The starting design is a 63-residue minibinder that lays two of its helices against a polyketide cyclase from Solirubrobacterales. All structures and binding effects described here come from computation, not experiment.

Target sequence: MSHNTIVIEASAERVFAVLSDAFAYGQWVVGSETILDADPEFPATGSRFRHRVGSGPVKVRDYTEVVDGNPPYRLELLARARPLLGSAHVTMLVEPRGEASAFVTMIEHAATLPSRLVLNPLSDPLVHLRNAESLRRLKRLAEHGEAATATGPASAAAAGR

Starting binder sequence: MKFSKRDWKINGMLLEKVRSSKKSNKELKKEIYSLLEKYFPKDSPQYKFLKKLFDFRLERRKQ

Folding the sequences together gives this model.
Amino acid sequence: MSHNTIVIEASAERVFAVLSDAFAYGQWVVGSETILDADPEFPATGSRFRHRVGSGPVKVRDYTEVVDGNPPYRLELLARARPLLGSAHVTMLVEPRGEASAFVTMIEHAATLPSRLVLNPLSDPLVHLRNAESLRRLKRLAEHGEAATATGPASAAAAGR
Amino acid sequence: MKFSKRDWKINGMLLEKVRSSKKSNKELKKEIYSLLEKYFPKDSPQYKFLKKLFDFRLERRKQ
């Protein structure tokens, strides 16, 4: 299990709007290579987007499915990258912090039996680091419309302009 | 707030319009807002949220 939180200086609705755009996931989720397509009703419960994940010549095509959602507060996803990476349940929580700010929490839990055995406390630091970076990218995307740092890491750490 | 499956399908229809359009962002924004008003009351939380969603989508769109 991985548990990461960040402050995003954007409304809860703006943050959730980013989470509601399937093609944005390729820009903020670390490890996602390409978003191939999305169900037209994403992010309705049961809807999916398809992604390609992998390294070099070994790539898999799989999907992420919406388990449940309550805009603008909560989105629950089942992300699959079988057989290579297994499956994970991801919960995005968005807690308003006034009208122009939010606490955003990303909780990731392995959802397959092999992944549960591998992704317990021994693997959690790598997942935690990956999800911390994903949240930093989400922050930039929600605040500025771009996931990439405009001026470099020191600027991103200082102010989230 | 509550969105029906129909509400999300309207969202998907409008997204496809944004993705396939050759119009400028200014022209497309006007068209998208007009269509949102057709399906959702302007004072509804659904309208306000979907407007923010399409603002974000258009912001990312390259012309």
């Amino acid at each position: 299990m991985s548990h990461n939180t960040i402050v995003i200086e954007a409304s809860a609705e703006r943050v959730f709007a980013v989470l509601s755009d399937a093609f944005a996931y390729g820009q903020w989720v670390v490890g996602s290579e390409t978003i191939l397509d999305a169900d037209p009703e994403f992010p309705a419960t049961g809807s999916r987007f398809r992604h390609r994940v992998g390294s070099g010549p070994v790539k898999v095509r799989d999907y992420t499915e919406v388990v449940d959602g309550n805009p603008p507060y909560r989105l629950e996803l089942l992300a699959r990258a079988r057989p290579l990476l297994g499956s994970a349940h991801v919960t995005m929580l968005v807690e308003p912090r006034g009208e122009a700010s939010a606490f955003v929490t990303m909780i990731e839990h392995a959802a397959t039996l092999p992944s549960r055995l591998v992704l317990n406390p021994l693997s959690d630091p790598l997942v935690h680091l990956r999800n911390a970076e994903s949240l930093r990218r989400l922050k930039r995307l929600a605040e500025h419309g771009e996931a990439a740092t405009a001026t470099g890491p020191a600027s991103a750490a200082a102010a989230g302009r | 707030m509550k969105f029906s499956k129909r509400d999300w399908k309207i969202n998907g229809m409008l997204l496809e319009k944004v993705r396939s359009s050759k119009k400028s962002n200014k022209e497309l924004k006007k068209e998208i807002y007009s269509l949102l008003e057709k399906y959702f009351p302007k004072d509804s939380p659904q309208y306000k949220f979907l407007k923010k969603l399409f603002d974000f989508r258009l912001e990312r769109r390259k012309q």

The binder's first helix sets W8, N11 and G12 against the target loop from P40 to A44. Its third helix rests F49, L53 and F56 along the target helix carrying E13 to S20, while E59 and R60 form salt bridges with target R14 and D21. The binder's M1 and F3 reach target P71. Substitutions are always in the binder, and each variant is compared with the parent sequence, the best design so far.

What's the binding verdict on M1S with F49N?

Prediction: Indifferent, with no real change, so the parent stays. Binder M1 gives up its hold on target P71, and the small, polar N49 loses the phenyl ring's contact with target E13, F16 and A17. The binder shifts, however, and its K5, W8 and K9 find target E41, F16 and P40, respectively, which may compensate.

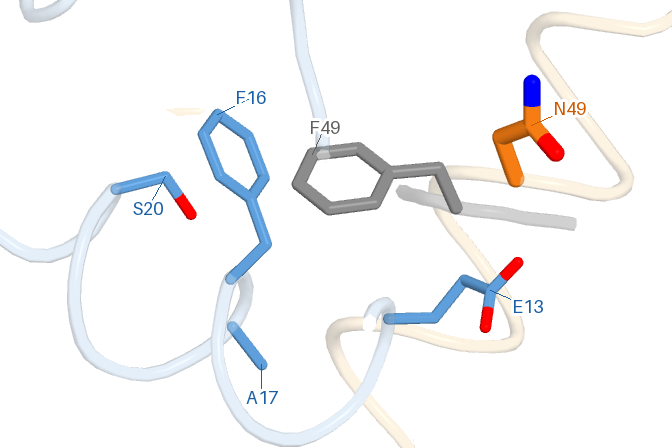
F49N beside target E13, F16, A17 and S20, with the old side chain gray, the new one orange and target residues blue. Only one of the repeated predictions is pictured each time, with dashes for its possible hydrogen bonds; a bond that most other predictions lack is treated as absent in the text.

Classify the effect of G12R with Y39H on binding as increased, decreased or unchanged.

Prediction: Increased, and this variant becomes the parent. Glycine offered only a backbone hydrogen bond to target P40, whereas arginine lies against P40 and E41 and forms a salt bridge with the latter. Binder F49 also reaches target P71. A positive side chain plausibly suits this acidic loop, but Y39H, though away from the interface, cannot be excluded as a contributor.

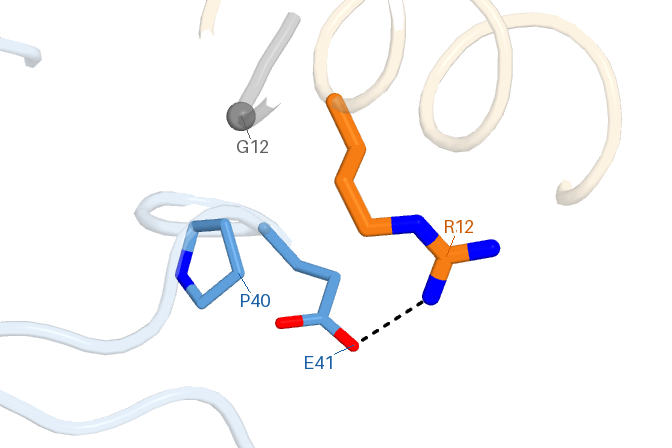
G12R with target P40 and E41.

Good or bad for binding: R19I, L53F, F56A and E59T together?

Prediction: Very bad, and the parent stays. The binder adopts a different pose. Its I19, replacing an arginine that only grazed the target, now meets target E13, F16 and A17, while positions 53 and 56 leave that helix for the loop around P40. The salt bridge from binder E59 to target R14 disappears. Together, the substitutions seem to undo the third helix's fit.

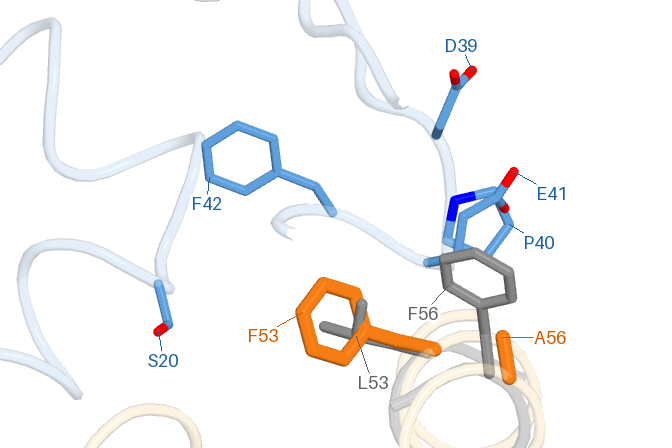
F56A and L53F near target S20 and D39 to F42, with the old binder laid onto the new pose.

Where does the S4T, L53M, R57Y, R60V variant stand relative to the parent in binding?

Prediction: Ahead, and all four substitutions are carried forward. In a shifted pose, binder Y57 rests on target A17 and hydrogen-bonds to its backbone, where arginine made only glancing contacts. Binder M53 keeps leucine's contact with A17, V60 trades a salt bridge with target D21 for contact with G145, and position 4 stays off the interface. Binder R12 loses its salt bridge. Closer nonpolar packing may explain the gain, but no substitution can be singled out.

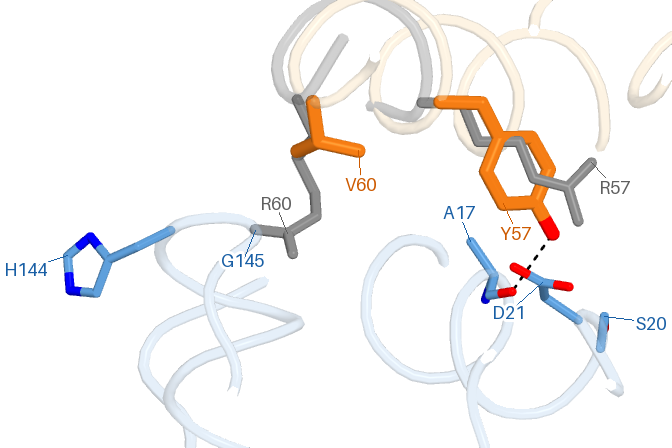
R60V and R57Y near target A17, S20, D21, H144 and G145, with the old binder laid onto the new pose.

What's the binding verdict on R12S with F56A?

Prediction: Unfavorable, with much weaker binding, so the parent stays. Serine still hydrogen-bonds to the target loop's backbone, at P40 and F42 instead of A38 and D39. Binder F56 covered target R14, A17, V18 and A142, but alanine reaches only R14, and binder Y57 lets go of A17. Uncovering this largely nonpolar patch is the likelier cause.

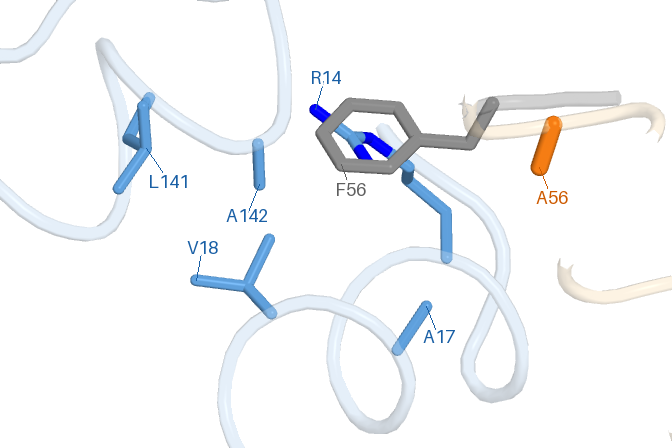
F56A with target R14, A17, V18, L141 and A142.

Classify the effect of K5F with K9Y on binding as increased, decreased or unchanged.

Prediction: Decreased, and neither is kept. Binder position 5 moves from target E41 to A44, while Y9 touches P40 and E41 as lysine did. Binder R12 loses its bond to target A38, and L15 leaves target D21. Removing positive charge beside an acidic loop may cost more than the rings return.

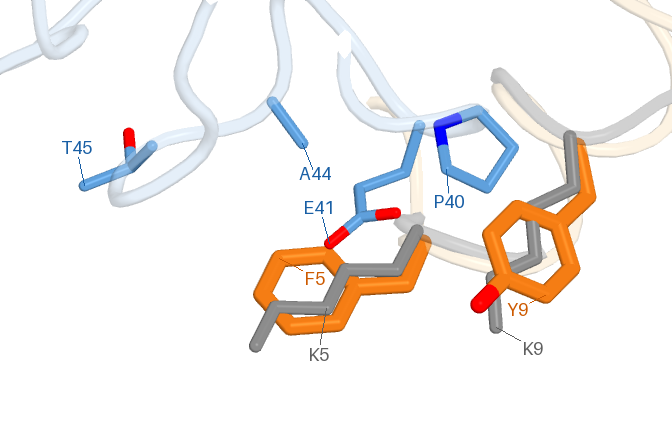
K9Y and K5F with target P40, E41, A44 and T45.

Good or bad for binding: W8L with F49L?

Prediction: Very bad, so the parent stays. No reliable pose emerges, leaving only the parent's contacts to reason from. There, binder W8 spans target E41, P43, A44 and P71, and F49 covers target E13, F16, P71 and P72. Flat aromatic rings pack well on prolines, and leucines may be too small to replace both.

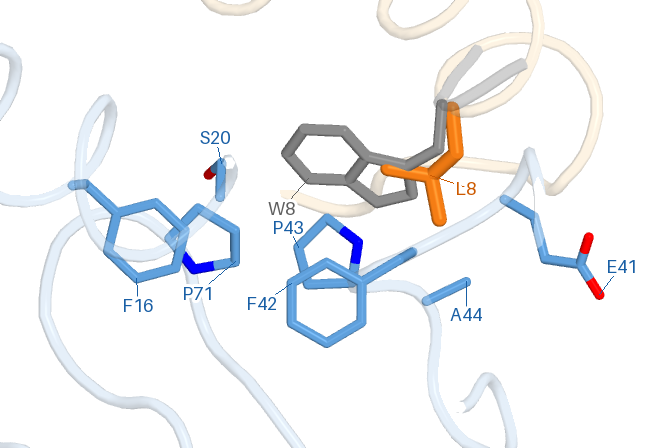
W8L near target F16, E41 to A44 and P71, with the variant laid onto the parent's pose.

Where does the K5L, R19N, F49W, K52M variant stand relative to the parent in binding?

Prediction: Far behind, with no dependable placement, and it is dropped. It removes positive charges that faced acidic target residues: binder K5 at E41, R19 in a salt bridge with D21, and K52 at E13. Tryptophan might also crowd the site beside target F16 and P71. Either effect could be responsible.

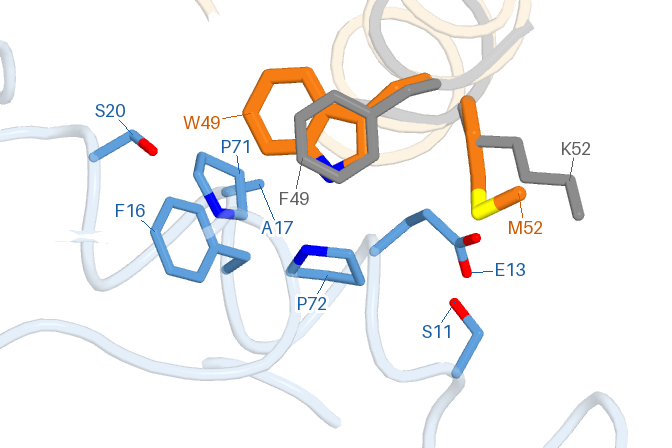
F49W and K52M near target E13, F16, P71 and P72, with the variant laid onto the parent's pose.

What's the binding verdict on K5R, R12K, R19D and Y57D together?

Prediction: Strongly unfavorable, with no trustworthy pose, so the parent stays. The first two substitutions preserve charge beside the target loop. The others put an acid where binder R19 paired with target D21, and another where Y57 lay on target A17. Repulsion and lost packing are plausible causes.

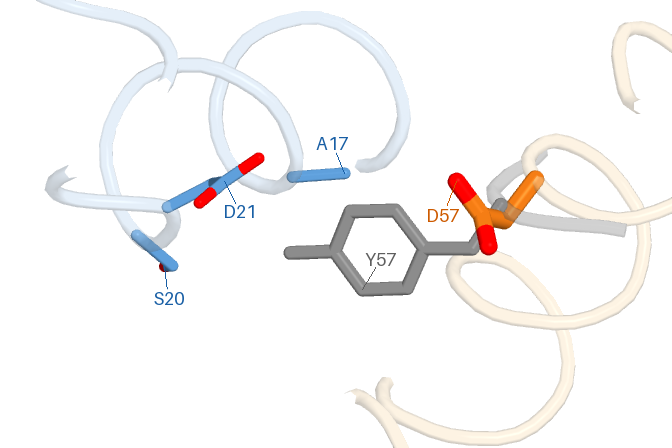
Y57D near target A17, S20 and D21, with the variant laid onto the parent's pose.

Classify the effect of R12G with K62S on binding as increased, decreased or unchanged.

Prediction: Essentially unchanged, and the parent is retained. Glycine merely brushes target P40, losing arginine's hydrogen bonds to the A38 and D39 backbone, while position 62 has no lasting contact either way. Binder M53 gains target F16, and K9 loses P40. Arginine at 12 thus seems dispensable in this parent, which strengthens the suspicion that F56A drove the earlier loss with R12S.

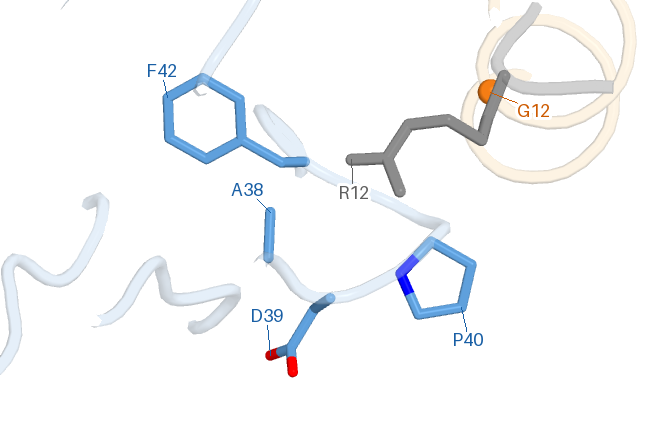
R12G with target A38, D39, P40 and F42.

Good or bad for binding: K9R, F49Y, Y57D and E59A together?

Prediction: Very bad, and none is kept. The model cannot settle on a pose. K9R and F49Y are chemically mild, though the added hydroxyl may fit poorly near target F16 and P71. The harsher changes remove the binder's ring from target A17 and its salt bridge to R14.

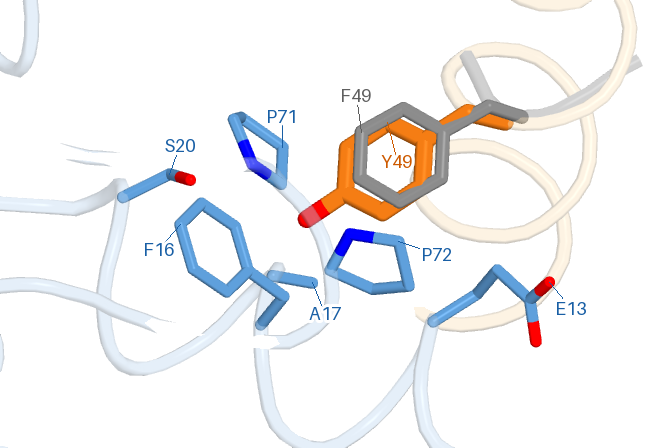
F49Y near target E13, F16, A17, P71 and P72, with the variant laid onto the parent's pose.

Where does the M1I, W8R, F49A, Y57T variant stand relative to the parent in binding?

Prediction: Far behind, without a credible pose, so the parent stays. Binder M1 hydrogen-bonded to target N70 and P71 through its backbone, which isoleucine could in principle do too. The likelier problem is the simultaneous loss of aromatic rings from target P43, P71, F16 and A17.

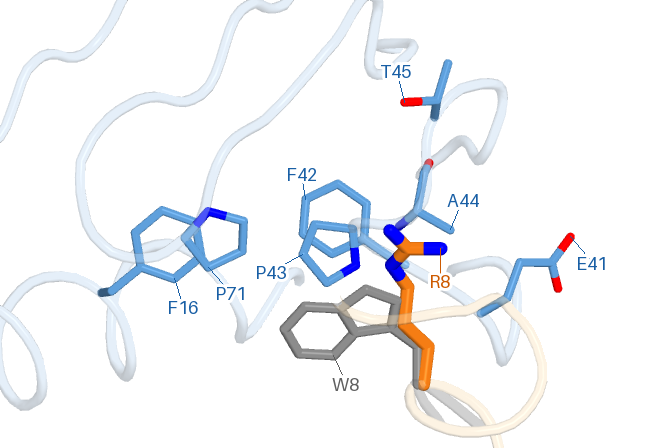
W8R near target F16, E41 to T45 and P71, with the variant laid onto the parent's pose.

What's the binding verdict on M1Q, L15N, F56E and V60H together?

Prediction: Unfavorable by a wide margin, with placement uncertain, and the variant is set aside. Nonpolar binder residues that met target P71, D21, V18 and G145 all turn polar. Glutamate at 56 looks especially costly, since it would bring a charge to the patch formed by target A17, V18 and A142.

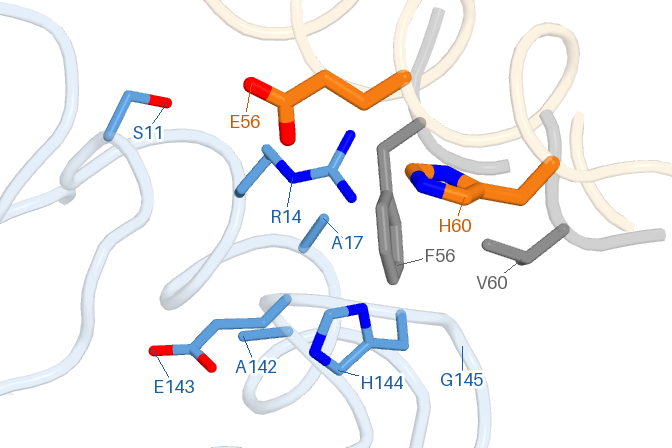
F56E and V60H near target R14, A17 and A142 to G145, with the variant laid onto the parent's pose.

Classify the effect of K5S, K9E, R12A and Y57S on binding as increased, decreased or unchanged.

Prediction: Greatly decreased, with no clear pose, so the parent stays. The binder loses its positive charges along the target's D39 to E41 stretch and gains an acid there. Serine also cannot cover target A17 as tyrosine did. Since glycine was tolerated at 12, the other substitutions are the stronger suspects.

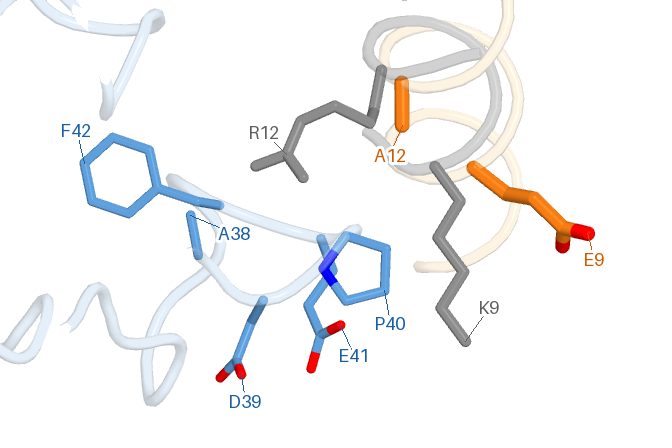
R12A and K9E near target A38 to F42, with the variant laid onto the parent's pose.

Good or bad for binding: K9E with F49A?

Prediction: Very bad, with no convincing pose, and neither is kept. Glutamate may repel target E41, where lysine lay, and alanine cannot span target F16, P71 and P72. The starting design tolerated losing F49, so if that ring matters here, it may be because it now sits against the prolines.

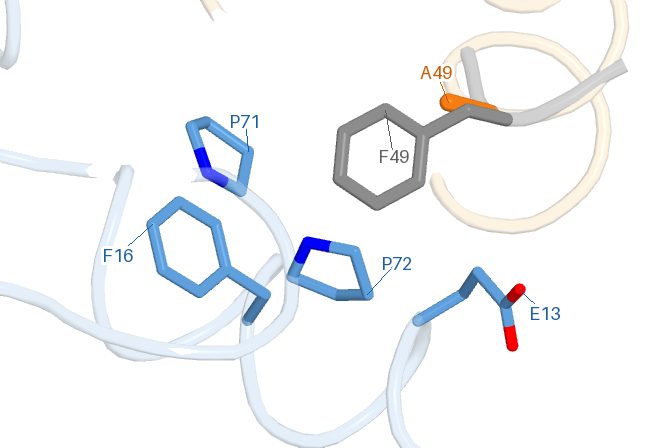
F49A near target E13, F16, P71 and P72, with the variant laid onto the parent's pose.

Where does the W8M, R12I, F49Y, M53F variant stand relative to the parent in binding?

Prediction: Far behind, its pose unresolved, so the parent stays. Methionine lacks tryptophan's broad face for target P43 and P71, and isoleucine lacks arginine's hydrogen-bonding tip. Binder positions 49 and 53 grow bulkier beside target F16 and A17. Shape may matter more than hydrophobicity alone.

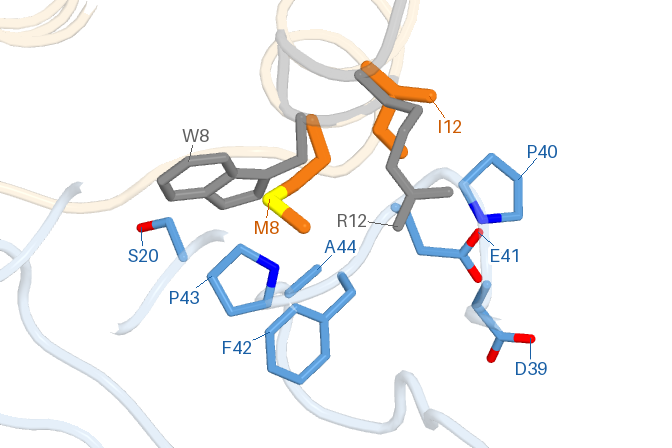
W8M and R12I near target S20 and D39 to A44, with the variant laid onto the parent's pose.

What's the binding verdict on R12V, M53L, E59K and V60Q together?

Prediction: Strongly unfavorable, with no reliable placement, and none is kept. Valine forfeits arginine's bonds to the target loop, leucine restores the starting residue near target A17, and glutamine replaces the valine that touched G145. E59K is a plausible culprit, turning a salt bridge with target R14 into a meeting of like charges.

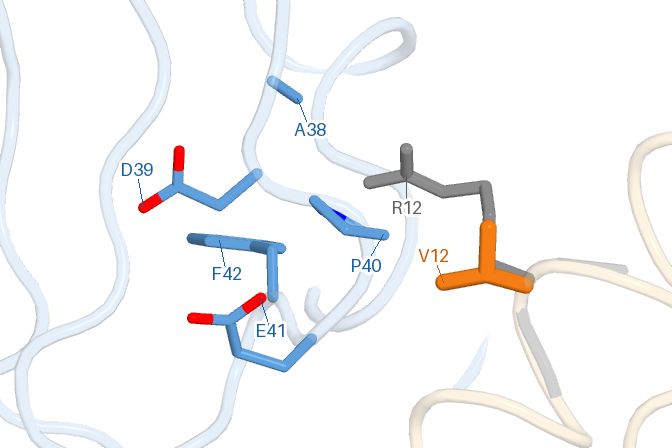
R12V near target A38 to F42, with the variant laid onto the parent's pose.

Classify the effect of F49K with M53T on binding as increased, decreased or unchanged.

Prediction: Sharply decreased, with no dependable pose, so the parent stays. Lysine could pair with target E13 but would probably cover F16, P71 and P72 poorly, and threonine may fall short of target A17.

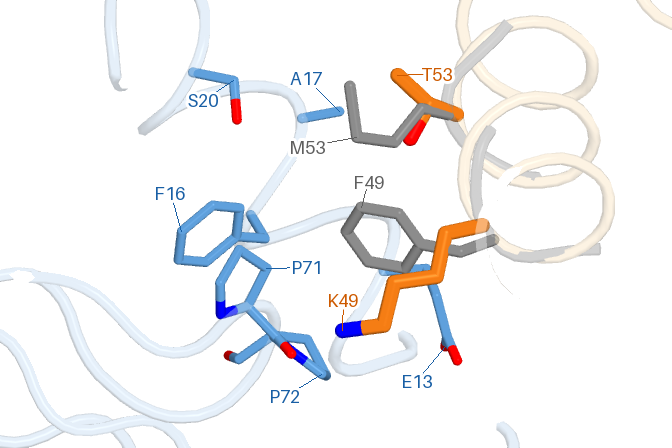
F49K and M53T near target E13, F16, A17, P71 and P72, with the variant laid onto the parent's pose.

The best design overall carries S4T, G12R, Y39H, L53M, R57Y and R60V. It is predicted to bind far better than the starting design, and its modelled interface is a confident one.

Final binder sequence: MKFTKRDWKINRMLLEKVRSSKKSNKELKKEIYSLLEKHFPKDSPQYKFLKKMFDFYLEVRKQ

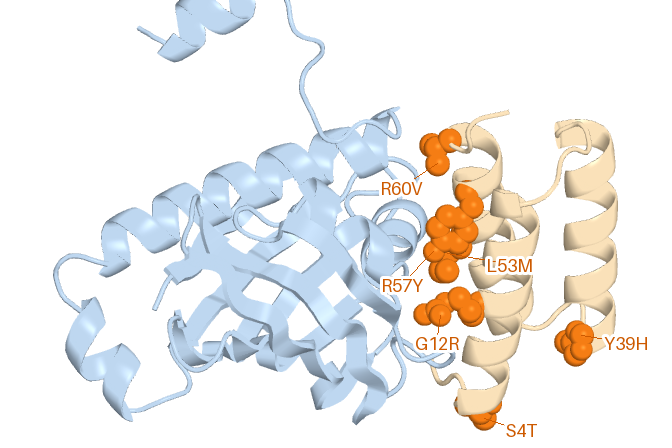
The final complex, with the target pale blue, the binder pale orange and side chains that differ from the start as orange spheres.

Because substitutions always came in groups, the preferences of individual positions are inferences. The predictions favor an aromatic core on the binder: W8 over target P43, A44 and P71, F49 against F16, P71 and P72, F56 over A17, V18 and A142, and Y57 on A17. Methionine at 53 and valine at 60 complete the nonpolar face. Around it, they favor complementary charges, with binder K5 and K9 near target E41, R19 at D21, K52 near E13, and E59 at R14. Position 12 appears more forgiving, accepting arginine or glycine in the final background. The changes to avoid are shrinking the core rings or making them polar, placing acids opposite target E41 or D21, and putting a positive charge opposite target R14.